The binder covers a largely helical surface of its target, a DUF2760 domain-containing protein from Planctomycetota. Small alanines and other nonpolar side chains lie here among charged and polar ones. The binder is a miniprotein of 64 residues that meets this surface with two helices.

Target sequence: MRLLLAVRCFFGVLFNGAFAERVQLLSSPAAEEQPPQRAPAAETAPPPAPPAPKRSDAISLLATLQREARFVDIVSEPLDGYSDAQVGAATREVLTDCGKVIRRMFALKPLVDSPEGESLEVPADYSSGRYRLTGNVSKPLPASGALLHAGWEATRCDLPAWTGGEEAALVIAPAEIEIA

Starting binder sequence: LNSTVYPILQFNYPKIERRLRRRAAAGDPGAAEANARDERQLADIEAAMASLVREYEEEQRRRQ

Computed backbone of the complex, before any changes:
Amino acid sequence: MRLLLAVRCFFGVLFNGAFAERVQLLSSPAAEEQPPQRAPAAETAPPPAPPAPKRSDAISLLATLQREARFVDIVSEPLDGYSDAQVGAATREVLTDCGKVIRRMFALKPLVDSPEGESLEVPADYSSGRYRLTGNVSKPLPASGALLHAGWEATRCDLPAWTGGEEAALVIAPAEIEIA
Amino acid sequence: LNSTVYPILQFNYPKIERRLRRRAAAGDPGAAEANARDERQLADIEAAMASLVREYEEEQRRRQ
Repeated sequence: MRLLLAVRCFFGVLFNGAFAERVQLLSSPAAEEQPPQRAPAAETAPPPAPPAPKRSDAISLLATLQREARFVDIVSEPLDGYSDAQVGAATREVLTDCGKVIRRMFALKPLVDSPEGESLEVPADYSSGRYRLTGNVSKPLPASGALLHAGWEATRCDLPAWTGGEEAALVIAPAEIEIA
Repeated sequence: LNSTVYPILQFNYPKIERRLRRRAAAGDPGAAEANARDERQLADIEAAMASLVREYEEEQRRRQ
């Protein structure tokens, strides 16, 4: 009998990665198993945790802008030591390439299809999520106001799928190392 | 020349040059304005890279 118990203990430790608790169950002070639903309650959901993301779409966007346009490099560079000409030469193509990425991913359109400066009527039931009113905002609606900015709306949201490992999910761009 | 601006110029230059060469080789008669814009942009990048190199070399002399 002792030989058989020793074999079970050995396999329990080896396969279970320190569920010595199982060995202790055979020796059995785990009658202290509390209101036992807690171990099963770990399986039945303590307070819901959000699913671990594989990679945030925000990281995917930054990674694409950096790979195709070096966006993170230019916005992170302190520009005080450069002339306007040097900044302009560096940023013109960066902005052009960012525009291509943004157009590909989001197909932006103006939220309001009217010229800026045009007078528009604001209905009393306007959507505050789509329009921001300024000026005499205590005035009763409907009221007329000038369009200050047409806004932007995405008509598409196509980001690249993440196929990398979790250890790289926050990497915007890999470090580059040259081996001598 | 490890500043971020110089590597950005180096990243941009060959992309614009390849774009210009492809469009010129296609011979599209409507492309003259786009070719001129790319030529100006390449010239601006060349000037910016040259001025950055001069500033870097001058700063190195001052530190020595």

Nothing here is measured experimentally: both the structures and the effects on binding are computational predictions. Each candidate is built from, and compared with, the best design so far, called the working design.

Problem: How would you characterise the impact of N12L and Q41F together on the bound state?

Solution: It is predicted to be greatly destabilised, and both replacements are dropped. On the binder's first helix, N12 hydrogen-bonds to the backbone of target A90 and rests against E93. On the second, Q41 lies against target R92 and hydrogen-bonds to E93. Leucine and phenylalanine side chains cannot make those bonds, which may be why the candidate has no reliable placement. Neither replacement can be blamed individually.

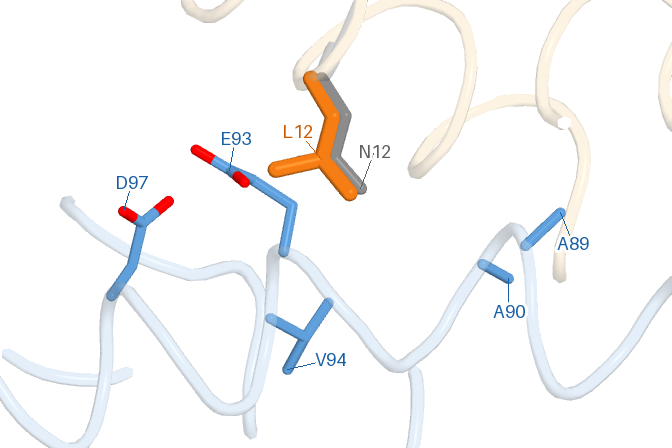
N12L is shown near target A90 and E93, with the old side chain gray, the new one orange and target residues blue. Here and below, any dashes link polar atoms that lie close in one sampled model; some don't hold up in repeat predictions, and the text doesn't count them.

Problem: True or false: the F11I candidate would outperform the working design in binding the target.

Solution: False, the two are predicted to roughly tie, so F11 stays. Isoleucine at this first-helix position leans on target R70, as phenylalanine does, suggesting that the contact needs no aromatic ring. The binder shifts, with its K15 gaining a salt bridge to target E93 and its I8 leaving target D73.

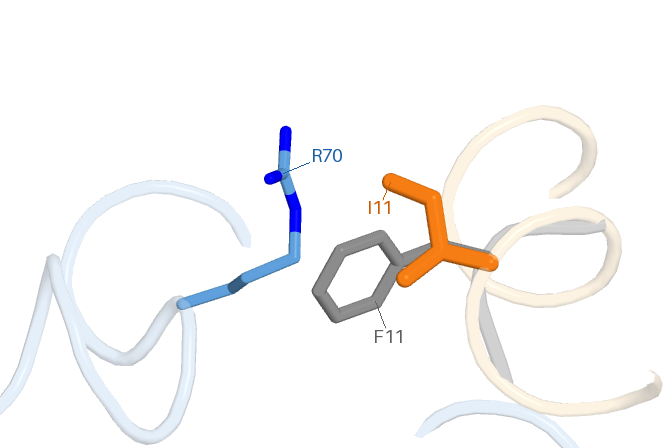
F11I is shown beside target R70.

Problem: Should you expect L52K to leave binding intact, or change it?

Solution: Expect a large change for the worse; L52 is retained. This second-helix leucine nestles against target Y82 and Q86, whereas the lysine candidate cannot be positioned with confidence. Putting a charge where a nonpolar side chain covers the tyrosine is probably costly.

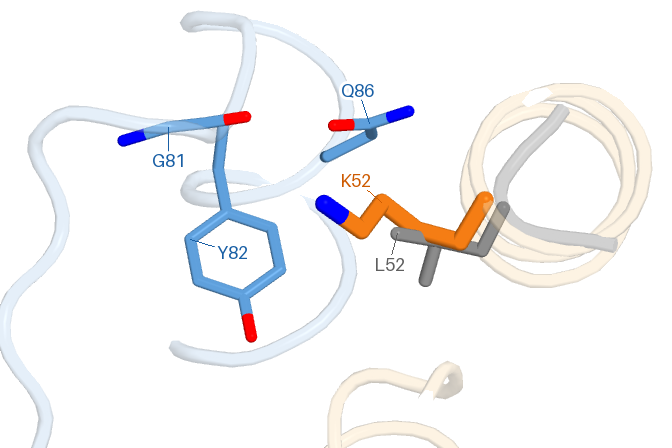
L52K is shown with target Y82 and Q86.

Problem: What impact does S3T have on the bound state?

Solution: The modelled bound state is essentially unaltered, and serine stays. Binder S3, in the loop before the first helix, only grazes target E77 and Y82, and threonine just brushes Y82. An extra methyl group seems to matter little at this fringe.

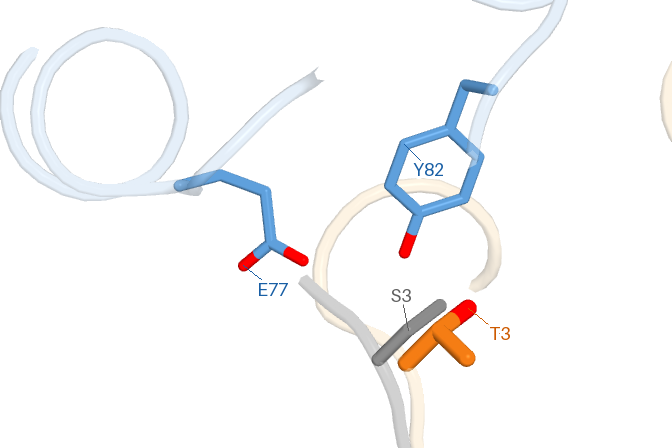
S3T is shown near target E77 and Y82.

Problem: True or false: S51Q would beat the working design.

Solution: False, it is predicted to underperform and is set aside. Serine on the binder's second helix hydrogen-bonds to target Q86. Glutamine can form hydrogen bonds too, but its greater length may not suit the spacing. This candidate's placement is uncertain, so its contacts cannot confirm that.

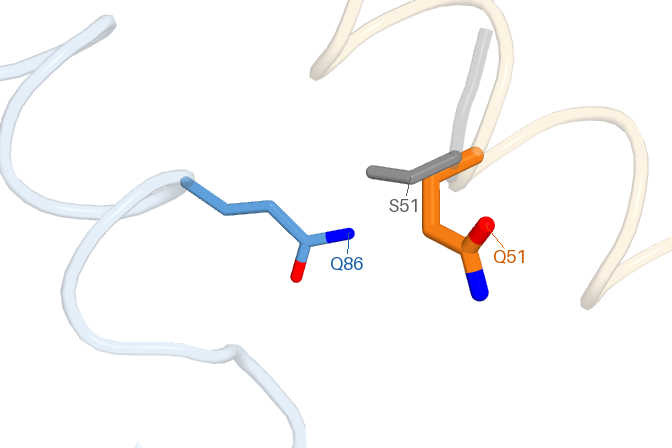
S51Q is shown beside target Q86.

Problem: Should you expect L9T to preserve binding, or alter it?

Solution: Expect it to make binding much worse, so leucine remains. From the first helix, binder L9 covers target A89 and A90, whose tiny side chains leave room for a sizeable nonpolar partner. No dependable bound arrangement emerges with threonine, which is shorter, more polar and less favorable in a helix.

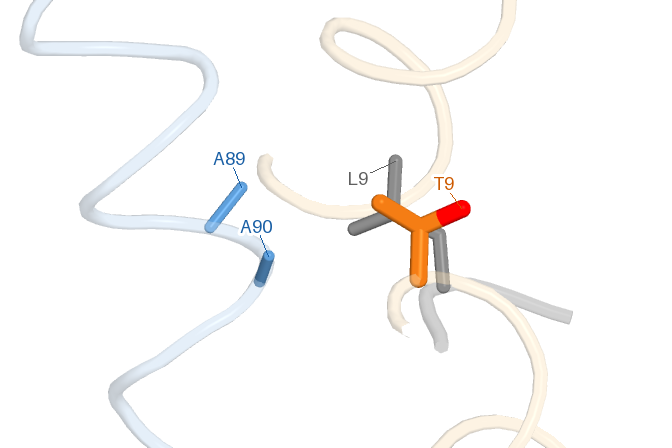
L9T is shown with target A89 and A90.

Problem: How does V5L affect the bound state?

Solution: It is predicted to be stabilised, and V5L joins the working design. Valine, early in the first helix, touches only target Y82. Leucine also reaches target E77, Q86, V87 and A90, and a backbone hydrogen bond links it to Y82. Binder T4 gains contact with that tyrosine too. The longer side chain appears to fill a partly nonpolar hollow that valine leaves open.

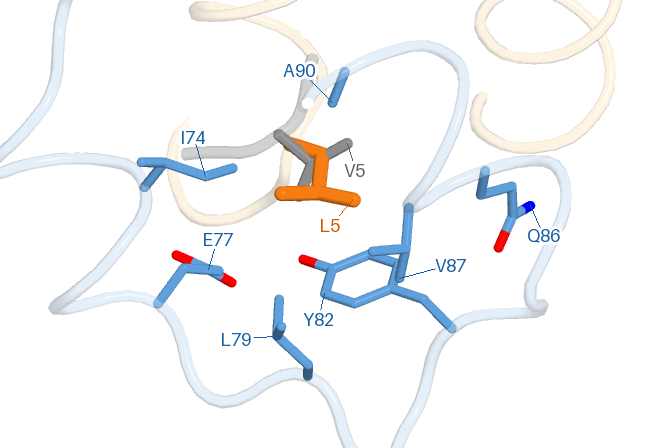
V5L is shown among target E77, Y82, Q86, V87 and A90.

Problem: True or false: L5A would outperform the working design.

Solution: False, it is predicted to fall far short, and L5 is kept. Alanine's lone methyl group can hardly span the space that leucine occupies between target E77, Y82, Q86, V87 and A90. The candidate has no trustworthy position on the target, consistent with this site needing nonpolar bulk.

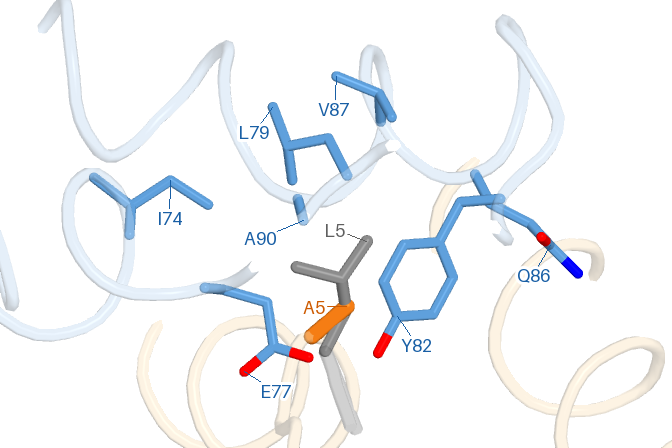
L5A is shown among target E77, Y82, Q86, V87 and A90.

Problem: Should you expect E55Q to leave binding intact, or change it?

Solution: Expect it to leave binding about the same; E55 stays. Both glutamate and glutamine hydrogen-bond from the binder's second helix to target Q86. That partner is neutral, which may explain why the negative charge is dispensable.

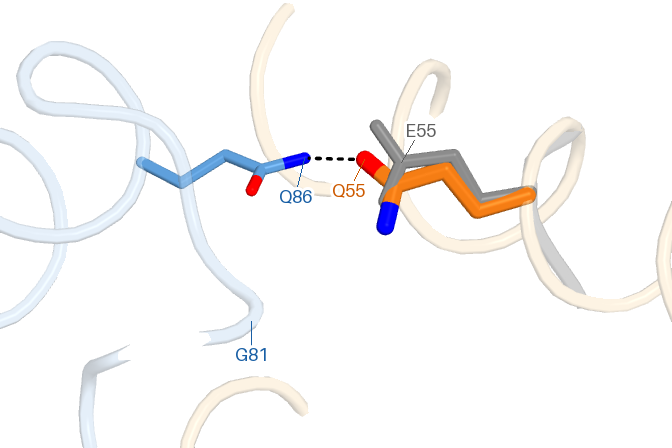
E55Q is shown beside target Q86.

Problem: How would you characterise the combined impact of L9M and F11W?

Solution: The computed bound state is stabilised, and both replacements are carried forward. Methionine covers target A89 and A90 as leucine does, while tryptophan keeps the contacts that phenylalanine now has with target E68, A69 and R70. Elsewhere, binder L5 trades target Q86 for L79, and binder P7 gains a backbone hydrogen bond with R70. Binder N12 and K15 lose their hydrogen bonds to the backbone of target A90 and E68, respectively. A flexible methionine and a broader ring may seat the first helix better, but their contributions cannot be separated.

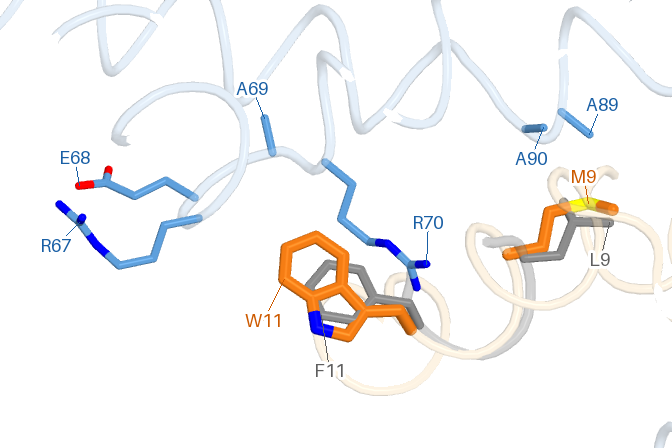
F11W and L9M are shown with target E68, A69, R70, A89 and A90.

Problem: True or false: a candidate with L5V and E55Q would outperform the working design.

Solution: False, it is predicted to underperform, and neither replacement is adopted. Valine at binder position 5 keeps target E77 and Y82 but loses L79, V87 and A90. Binder Q55 preserves the hydrogen bond to target Q86. Since E55Q alone makes little difference in the earlier comparison, the shorter side chain at position 5 is the likely cause.

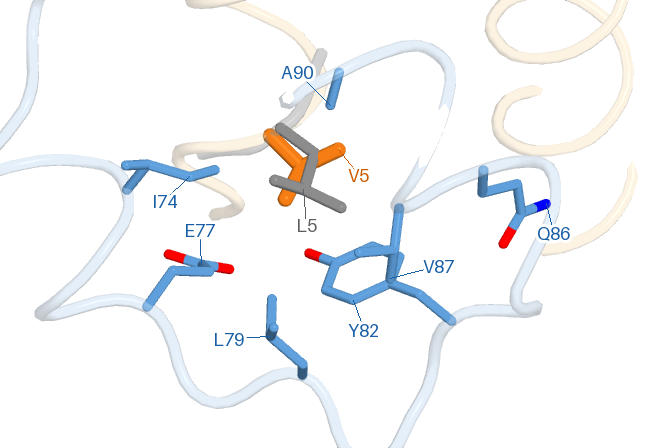
L5V is shown among target E77, L79, Y82, V87 and A90.

Problem: Would you expect R19L to change binding?

Solution: Yes, the prediction is far worse, so arginine remains. R19, on the binder's first helix, forms a salt bridge with target E93 but also lies near the positive charge of target K100. Leucine removes both the attraction and the possible repulsion, and the model no longer settles on a credible complex. The salt bridge seems to matter more.

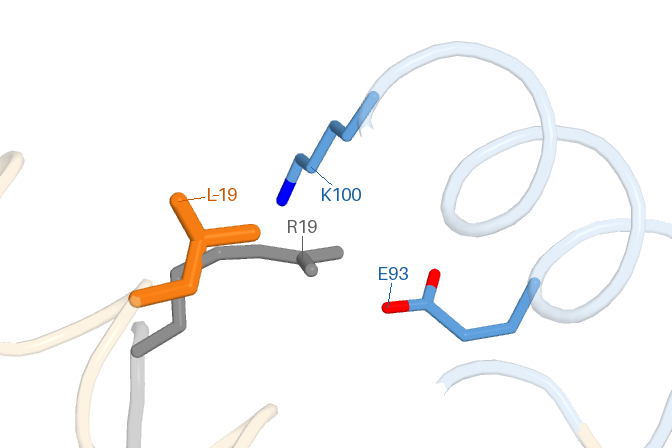
R19L is shown with target E93 and K100.

Problem: What does I45Y do to the bound state?

Solution: It is predicted to be strongly destabilised, and I45 stays. This second-helix isoleucine sits against target A89. Tyrosine keeps that contact and adds a hydrogen bond to the A89 backbone, while binder L5 loses touch with target L79. The bulky ring may disturb the fit, though the contacts do not readily explain so large a decline.

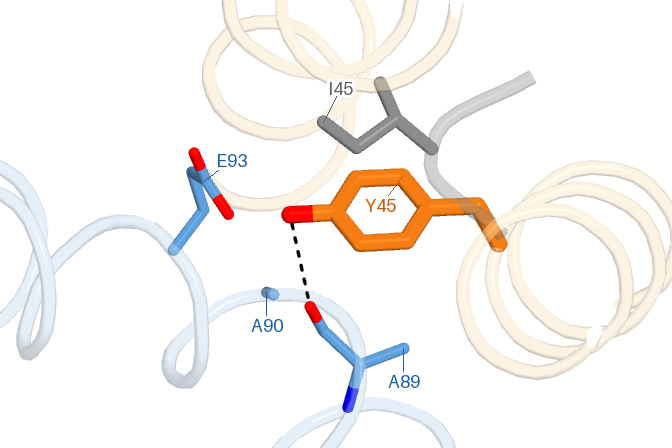
I45Y is shown near target A89, A90 and E93.

Problem: True or false: P7D would outperform the working design.

Solution: True, it is predicted to bind better, and D7 enters the working design. Proline, near the start of the binder's first helix, meets target R70 through a backbone hydrogen bond. Aspartate forms a salt bridge with that arginine instead. Pairing opposite charges plausibly accounts for the gain.

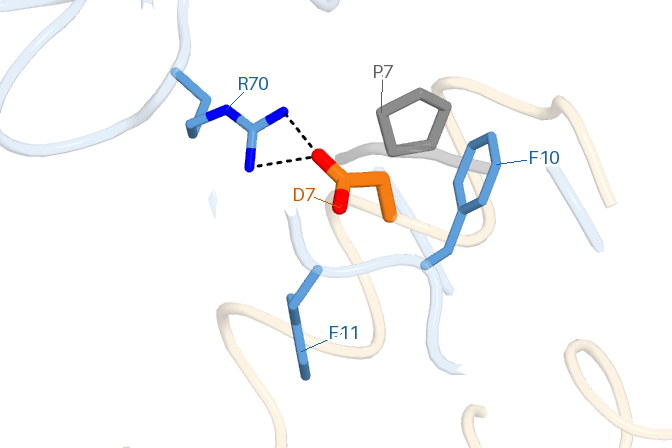
P7D is shown with the target's R70, F10 and F11.

Problem: Should you expect Q41N to leave binding intact, or change it?

Solution: Expect it to remain roughly intact; Q41 is retained. The shorter asparagine gives up glutamine's snug contact with target R92 and its hydrogen bond to E93, only skimming these residues and A89. Meanwhile, binder D44 gains a salt bridge to R92 and binder L5 reaches target I74, which may compensate.

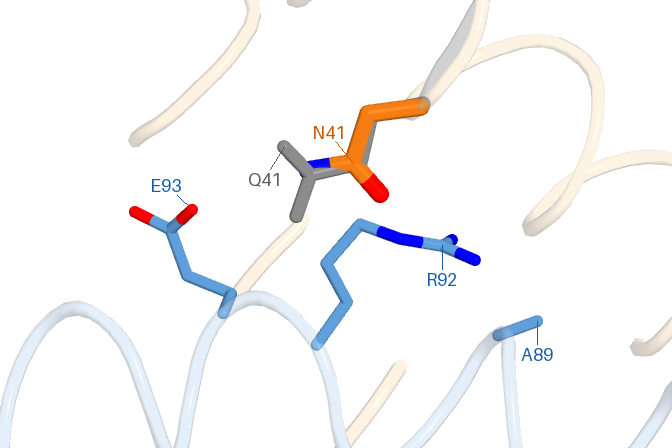
Q41N is shown near target A89, R92 and E93.

Problem: How would you describe the effect of T4R on the bound state?

Solution: The modelled bound state is destabilised, so threonine stays. At the start of the first helix, binder T4 lies against target D73 and E77 and hydrogen-bonds to E77. Arginine still touches both acids but forms no salt bridge with either. It loses the hydrogen bond and brings its positive charge close to target R70, and both changes probably hurt.

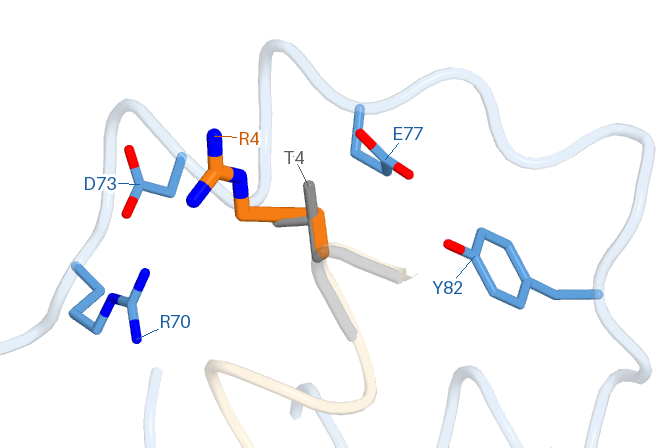
T4R is shown with target R70, D73 and E77.

Problem: True or false: K15E would bind better than the working design.

Solution: False, it is predicted to do far worse, and K15 is kept. This first-helix lysine forms a salt bridge with target D97. Glutamate finds no lasting partner, and binder L5 also slips away from target L79. Reversing the charge probably turns attraction into repulsion along this acidic stretch.

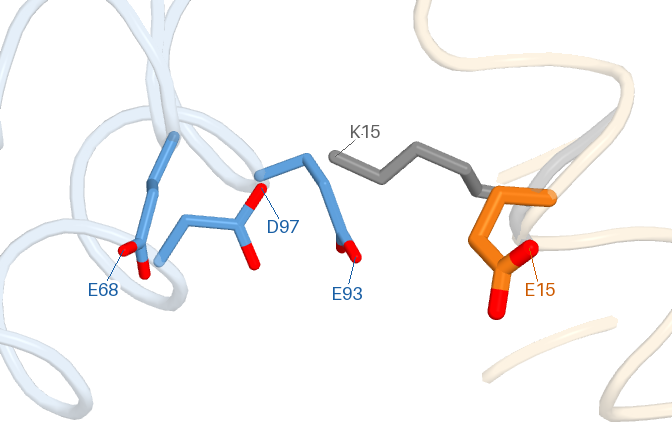
K15E is shown near target E68, E93 and D97.

The best design overall carries V5L, P7D, L9M and F11W. It is predicted to bind far better than the starting design, and its interface is modelled with confidence.

Final binder sequence: LNSTLYDIMQWNYPKIERRLRRRAAAGDPGAAEANARDERQLADIEAAMASLVREYEEEQRRRQ

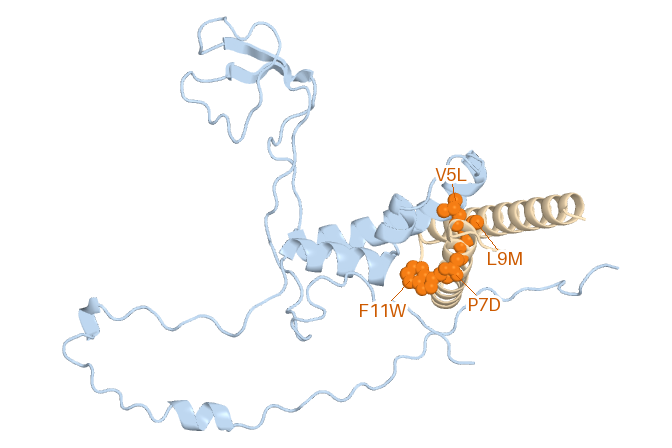
The whole final complex is shown with the target pale blue, the binder pale orange and the side chains that differ from the start as orange spheres.

Against this target, the predictions favor a first helix that combines nonpolar reach with matched charges. Binder position 5 does best with leucine, which reaches target L79, Y82, V87 and A90; valine and especially alanine appear too small. Position 9 suits a long nonpolar side chain over target A89 and A90, with methionine and tryptophan at 11 favored as a pair. Aspartate at 7 complements target R70, while positive side chains at 15 and 19 complement target D97 and E93. Threonine at 4 supplies a hydrogen bond to target E77.

On the second helix, the predictions favor keeping isoleucine at 45 against target A89, leucine at 52 against Y82, and a short serine at 51 for Q86. Positions 41 and 55, like loop position 3, tolerate the similar polar residues tried. The changes to avoid are making 12 and 41 both nonpolar, shortening 5, putting threonine at 9, enlarging 45 or 51, placing a positive charge at 4 or 52, and removing the positive charge at 15 or 19.